Biochemist: The site on this Sel1 repeat family protein from Parvularcula mixes acidic side chains, exposed hydrophobic patches on helices and a glycine-rich loop. How does an antibody Fv satisfy all three?

Target: MSIETRIEEILSAERVPSADEMYRMGIEASTGVEGGGVDLVAAHKWFNLAALQGNEEAMFYRRQITEEMDSRQVAAAQRDAREWLRKHRPAVTPAA

Starting Fv: VH: QVQLQESGPGLVAPSQSLSITCTVSGFSLTKYVINWVRQPPGKGLEWLGMILFKRRTNYNSALKSRLSISKDNSKSQVFLKMNSLHTDDTARYYCARLGNSGDDYWGQGTTLTVSS VL: DIVLTQSPASLSASVGETVTITCRASGNNYGNLAWYQQKQGKSPQLLVYYADKTADGVPSRFSGSGSGTQYSLKINSLQPEDFGSYYCQHANFLSSTFGGGTKLEIK

Co-folded model of the target and the binder:
Amino acid sequence: MSIETRIEEILSAERVPSADEMYRMGIEASTGVEGGGVDLVAAHKWFNLAALQGNEEAMFYRRQITEEMDSRQVAAAQRDAREWLRKHRPAVTPAA
Amino acid sequence: QVQLQESGPGLVAPSQSLSITCTVSGFSLTKYVINWVRQPPGKGLEWLGMILFKRRTNYNSALKSRLSISKDNSKSQVFLKMNSLHTDDTARYYCARLGNSGDDYWGQGTTLTVSS
Amino acid sequence: DIVLTQSPASLSASVGETVTITCRASGNNYGNLAWYQQKQGKSPQLLVYYADKTADGVPSRFSGSGSGTQYSLKINSLQPEDFGSYYCQHANFLSSTFGGGTKLEIK
């Protein structure tokens, strides 16, 4: 890992998106971004993270987007969400 | 460059069926959701339905029994069908790529008149 | 299903005035709200997305605000080209909803 990459990770950790921002990132990825189109893996990741942070609407949309995915895509999204959490440790702990 | 263009019959009699074609360019239908929206003369916008990148469809619940959306990815075409037309279905019909990230693309719309 | 209630239905204002149009969502919209302008005979055009993000090429006199169930579009220093209809919108990969619209007439 380069020093530039470490610096970027530190700076982005101070800018953790809120649950509602993560939800909107999931909506964006699931409807198609300019130049990239629909990214189902990213959509599932952001809905999953938003749900963990308390956005209940994201839980429903995670389930709905899963219907458009195969098992390989779901596994990738789950792995990406775990990796994101490891790197960014959310500022707000989900309520038990 | 992204473009959408609607093509339809213009005039249809009541009780008949509508078929409108949306031809897209500049992007793949396998990567974007396409929406259908209509606007009666002098009135507001009404969402009709959408077709997802893998052909799943969702419809306005008030119109669902009369609507069918399909597509042909290889021809870059999306199709709207509406059965049992009424004079109230007179409207301009749009297809649109409605993103949630600052870029939306609309066709110019095609007018349908339902009249005997 | 989110229902969007837009007010006022029509509005008359003079060039140079500041106007505000409101949109109430039937439930929390989580900031996922857009504003469109539609001029006579034209397709709708995006002004604002995510409640307060201005779309590219939109004049800075347009601004959106709001959260939860309450949202607003503000037009500062109204210009003659601003008259037309305005719609709020919520959309995702399952459905889309438009407000009933506001017809803005320039005095």

Structural biologist: We can take it edit by edit, comparing each design with the reference, the best so far. All structures and binding changes here are computed, not measured. Numbering runs sequentially along each chain; Fv residues carry HC or LC for heavy or light chain, and the rest are the target's.

Biochemist: Is HC Y32H, in CDR-H1, predicted to be enhancing, neutral or detrimental?

Structural biologist: Detrimental. The tyrosine lies against target G32 and G37 and hydrogen-bonds to the backbone of V33, G35 and G37. Histidine keeps only the G37 contact, probably being too short to reach those backbone groups. Salt bridges from HC R56 and HC R97 also go.

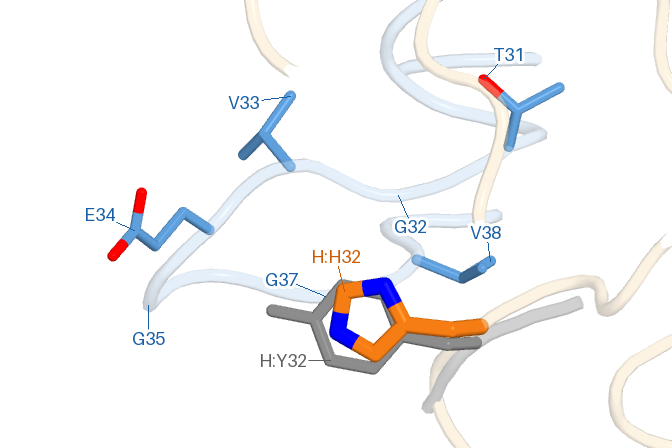
HC Y32H beside target G32, V33, G35 and G37, with the old side chain gray, the new one orange and target residues blue. Throughout, dashed lines are the polar contacts of just the one model drawn; the text follows the consensus of the predictions, so the two can differ.

Biochemist: Quick check on HC R97Y, in CDR-H3: predicted gain, loss or wash?

Structural biologist: Loss. Arginine forms a salt bridge with target E34, whereas tyrosine only grazes the loop, and HC Y32 loses two backbone hydrogen bonds. The charge pair may help hold this loop in place.

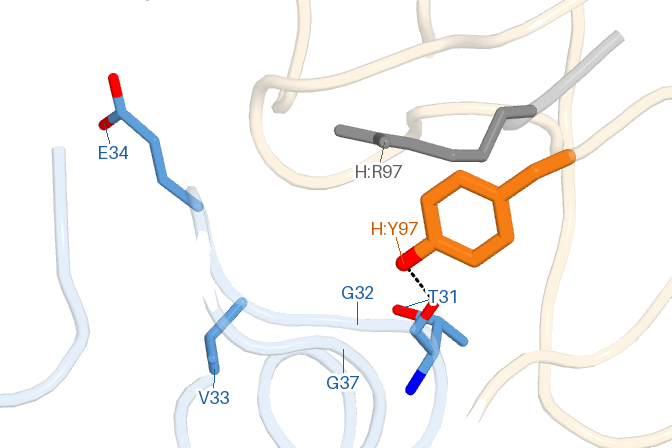
HC R97Y with target T31, G32, V33, E34 and G37.

Biochemist: True or false: LC N32I, in CDR-L1, weakens predicted binding.

Structural biologist: False, it strengthens it. Asparagine touches only target R24, while isoleucine also reaches Y23 and I27. A branched hydrocarbon plausibly suits this largely nonpolar stretch of helix better than an amide. This design becomes the reference.

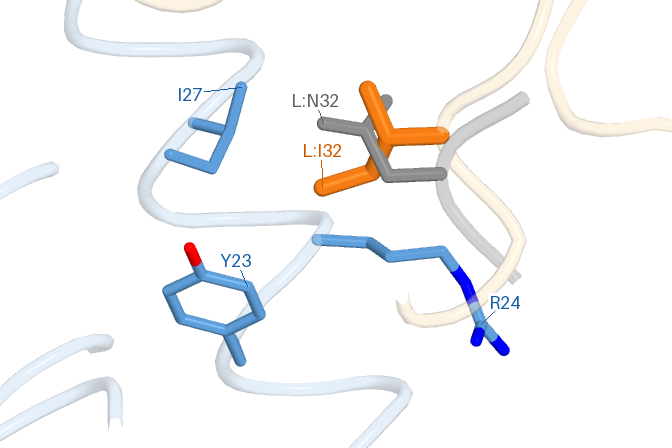
LC N32I with target Y23, R24 and I27.

Biochemist: Does LC N92T, in CDR-L3, favour or disfavour binding in the model?

Structural biologist: Favours it, and the edit joins the reference. Both residues sit against target I27 and Y61 and hydrogen-bond to Y61, so the contacts don't explain the gain.

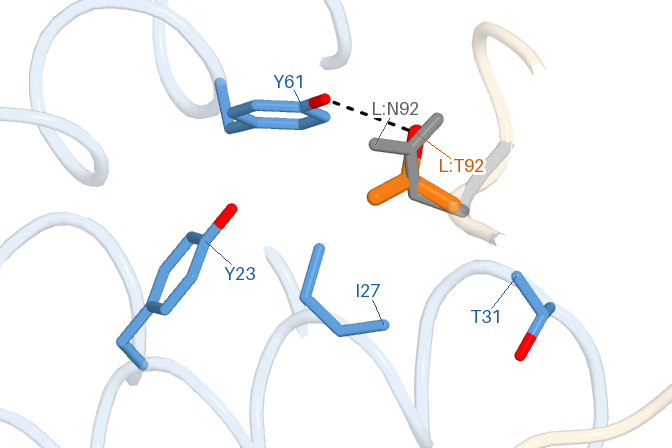
LC N92T with target Y23, I27, T31 and Y61.

Biochemist: How would you classify the predicted effect of LC T92I?

Structural biologist: Strongly detrimental. Isoleucine still touches target I27 and Y61 but cannot make the hydrogen bond, and HC N100 loses contact with I27. Asparagine and threonine both offer Y61 a polar partner, which I infer matters here, though the extra bulk may also hurt.

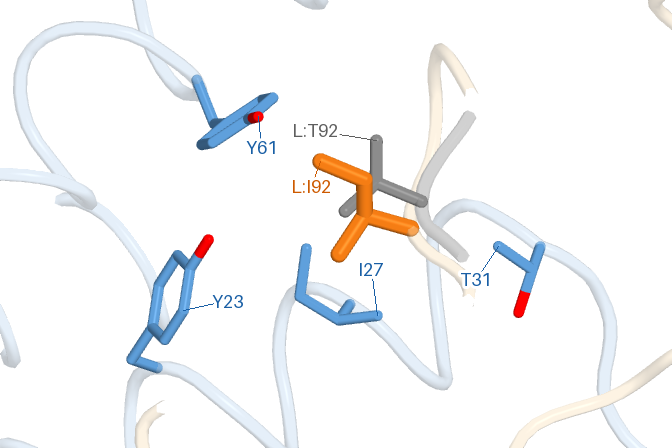
LC T92I with target Y23, I27, T31 and Y61.

Biochemist: And LC L94R, in the same loop: an expected gain, loss or wash?

Structural biologist: A large loss. Arginine meets the same target residues as leucine, F60, Y61 and Q64, so that alone explains little. Placing a charge against this aromatic patch may be costly, and HC Y32 also loses part of its hold on the glycine-rich loop.

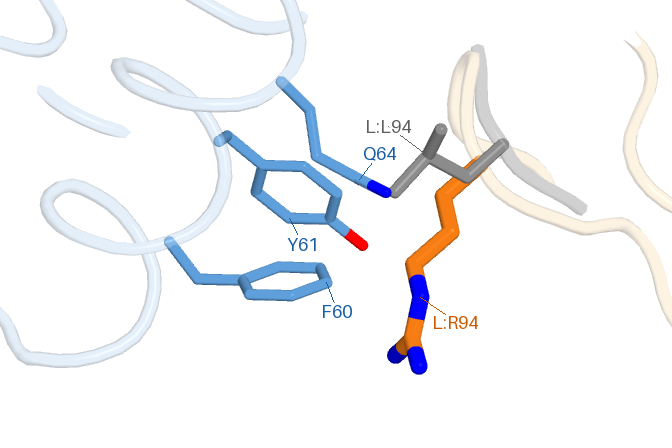
LC L94R with target F60, Y61 and Q64.

Biochemist: True or false: HC N100S, in CDR-H3, makes a weaker predicted binder.

Structural biologist: False; binding barely shifts. In this reference asparagine rests against target I27, while serine instead hydrogen-bonds to T31. The exchange seems even, and asparagine stays.

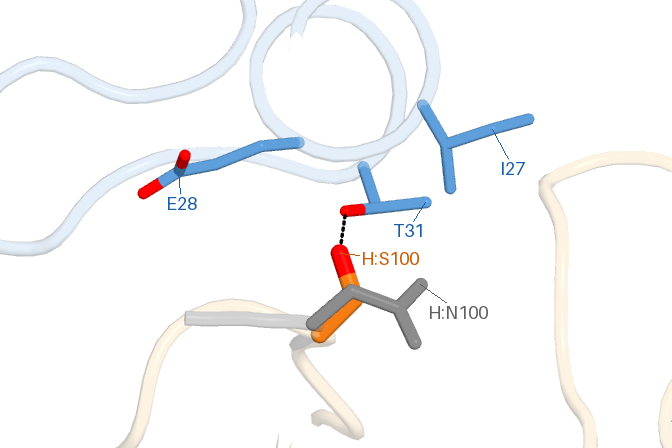
HC N100S with target I27, E28 and T31.

Biochemist: Is LC L94I expected to favour binding or disfavour it?

Structural biologist: Neither, it seems. Isoleucine covers target F60, Y61 and Q64 as leucine does, although HC R56 loses its salt bridge to E68. Unlike arginine, it keeps the position nonpolar, which may be what counts. Leucine remains.

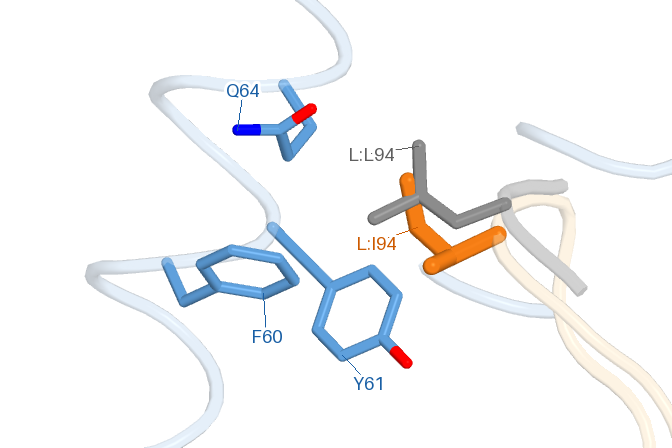
LC L94I with target F60, Y61 and Q64.

Biochemist: Classify HC K54R, in CDR-H2: enhancing, neutral or detrimental for predicted affinity?

Structural biologist: Neutral. Both side chains donate a hydrogen bond to the backbone of target E68, so arginine adds nothing evident and lysine stays.

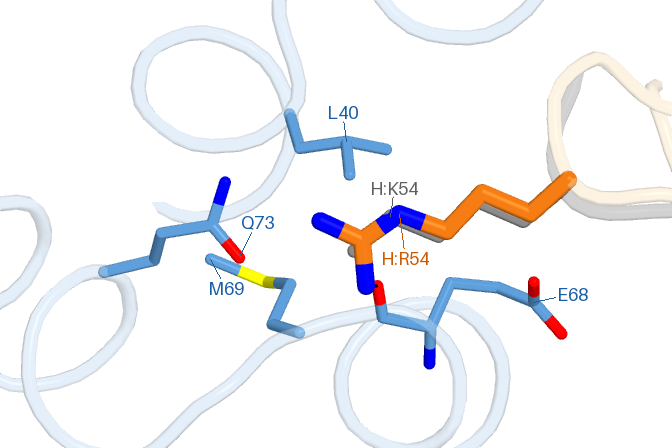
HC K54R with target L40, E68, M69 and Q73.

Biochemist: What about LC Y30Q, in CDR-L1: computed gain, loss or wash?

Structural biologist: Loss. Tyrosine spreads across target D20, Y23 and E57, and glutamine holds only Y23 of those. The backbone hydrogen bond to R24 survives and a new bond to N55 appears, but that apparently cannot replace the ring's broad surface.

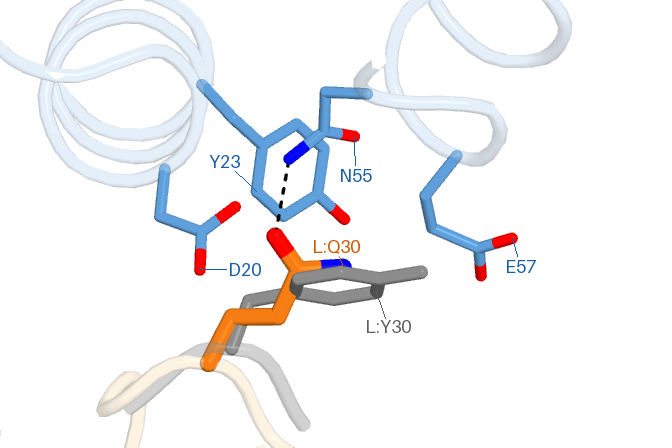
LC Y30Q with target D20, Y23, N55 and E57.

Biochemist: True or false: HC L52T, in CDR-H2, lowers predicted affinity.

Structural biologist: False; it hardly moves. Leucine just brushes target E68, while threonine contacts it and adds a hydrogen bond. However, HC R56 loses its salt bridge to E68 and LC F93 its contact with F47, perhaps cancelling the benefit. The edit isn't kept.

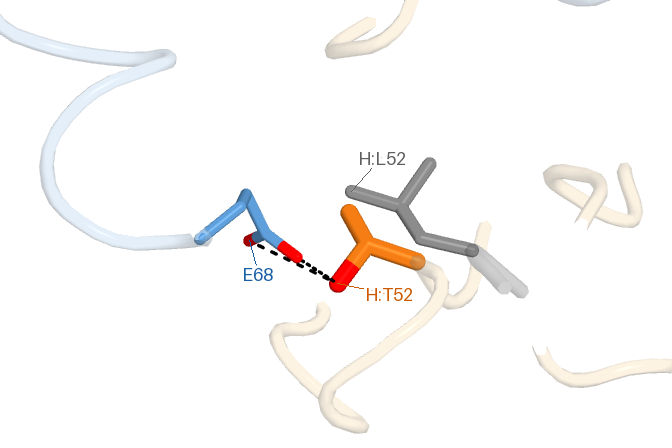
HC L52T with target E68.

Biochemist: Does the model have HC V33N, in CDR-H1, favouring or disfavouring binding?

Structural biologist: Favouring it. Valine scarcely reaches target S30 and T31, whereas asparagine hydrogen-bonds to the S30 backbone. That new bond probably outweighs HC Y32 losing contact with target G32. This is the new reference.

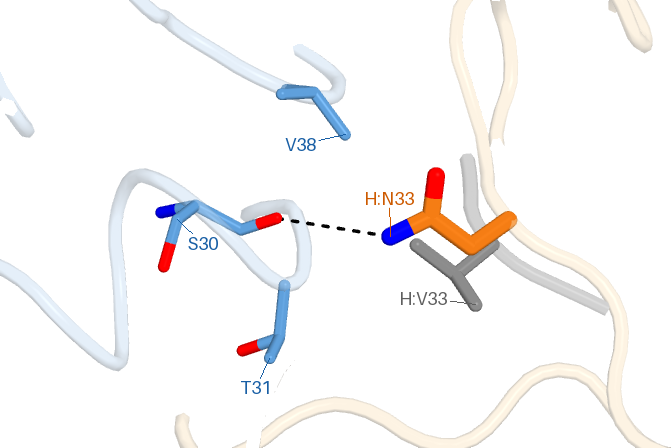
HC V33N with target S30, T31 and V38.

Biochemist: Where does the prediction put LC F93T, in CDR-L3: enhancing, neutral or detrimental?

Structural biologist: Detrimental. Phenylalanine nestles among target S30, F47, Y61, Q64 and I65, and threonine retains only S30. A small polar residue presumably leaves this mostly hydrophobic pocket unfilled.

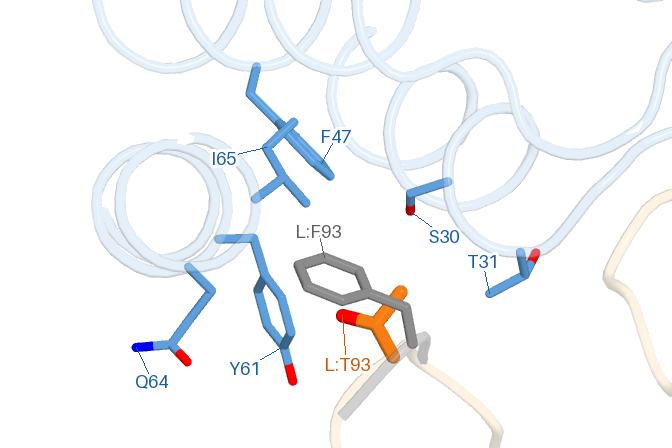
LC F93T with target S30, T31, F47, Y61, Q64 and I65.

Biochemist: Quick check on HC K54L: gain, loss or wash in the model?

Structural biologist: Wash. Leucine gives up the hydrogen bond to the target E68 backbone and only skims L40 and E68. Together with the arginine result, that suggests neither the bond nor the charge contributes much. Lysine stays.

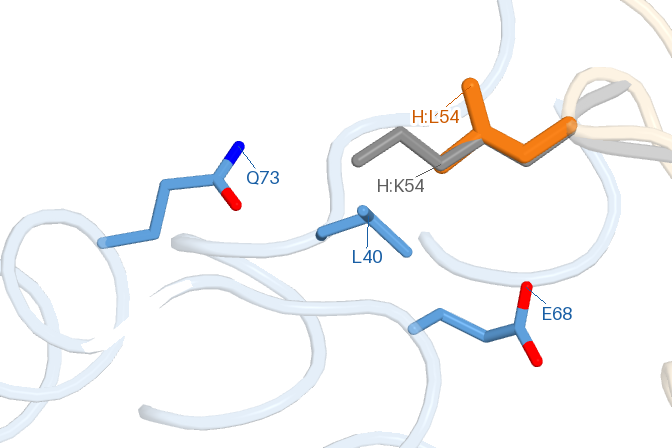
HC K54L with target L40, E68 and Q73.

Biochemist: True or false: LC F93I is expected to bind more weakly.

Structural biologist: False; there is little change, and phenylalanine stays. Isoleucine keeps target S30 and Y61 while losing F47, Q64 and I65. Set beside threonine, this suggests that nonpolar contact with Y61 matters more than filling the whole pocket.

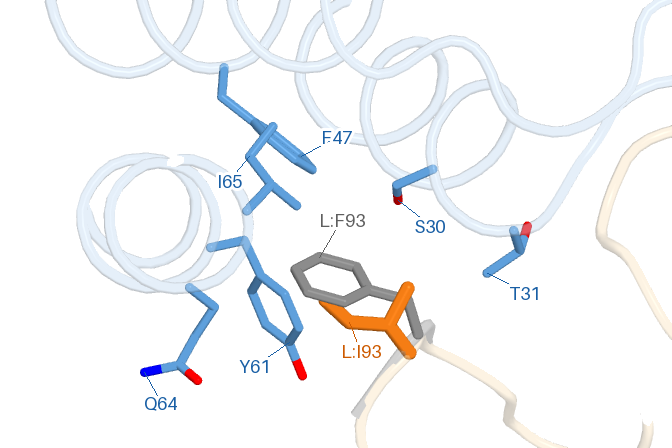
LC F93I with target S30, T31, F47, Y61, Q64 and I65.

Biochemist: Does HC R56K, in CDR-H2, favour or disfavour predicted binding?

Structural biologist: Neither, apparently. Arginine hydrogen-bonds to target Q64 and forms salt bridges with E67 and E68; lysine merely lies against E68. LC Y50 gains a hydrogen bond to E28, which might compensate, but the contacts don't fully explain so little change. Arginine remains.

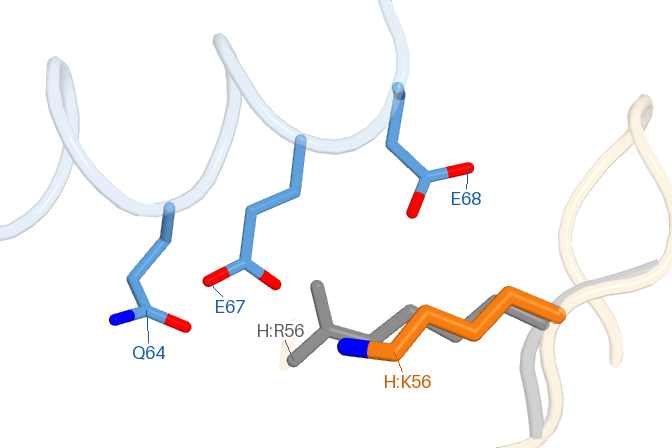
HC R56K with target Q64, E67 and E68.

Biochemist: Which design is best overall?

Structural biologist: The one carrying LC N32I + LC N92T + HC V33N. It is predicted to bind far better than the starting Fv, with a confidently modelled interface.

Final Fv: VH: QVQLQESGPGLVAPSQSLSITCTVSGFSLTKYNINWVRQPPGKGLEWLGMILFKRRTNYNSALKSRLSISKDNSKSQVFLKMNSLHTDDTARYYCARLGNSGDDYWGQGTTLTVSS VL: DIVLTQSPASLSASVGETVTITCRASGNNYGILAWYQQKQGKSPQLLVYYADKTADGVPSRFSGSGSGTQYSLKINSLQPEDFGSYYCQHATFLSSTFGGGTKLEIK

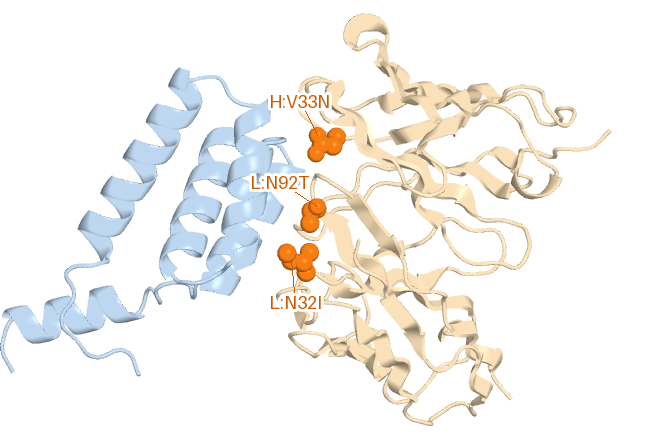
The whole final complex, with the target pale blue, the binder pale orange and side chains that differ from the start as orange spheres.

Biochemist: So what does this target want from a binder?

Structural biologist: On the helices, the predictions favour nonpolar surface: isoleucine at LC 32 against target Y23, R24 and I27, tyrosine at LC 30, phenylalanine or isoleucine at LC 93, and leucine or isoleucine at LC 94. Among these they favour a small hydrogen-bonding residue at LC 92 for target Y61, with threonine the best tried.

Around the glycine-rich loop they favour precise polar partners: HC Y32 for its backbone, HC R97 for target E34, and HC N33 for the nearby S30 backbone. HC 52, 54, 56 and 100 tolerate the edits tried, without gain.

They disfavour a positive charge at LC 94, isoleucine at LC 92, smaller polar replacements for LC Y30, LC F93 or HC Y32, and giving up the salt bridge to target E34.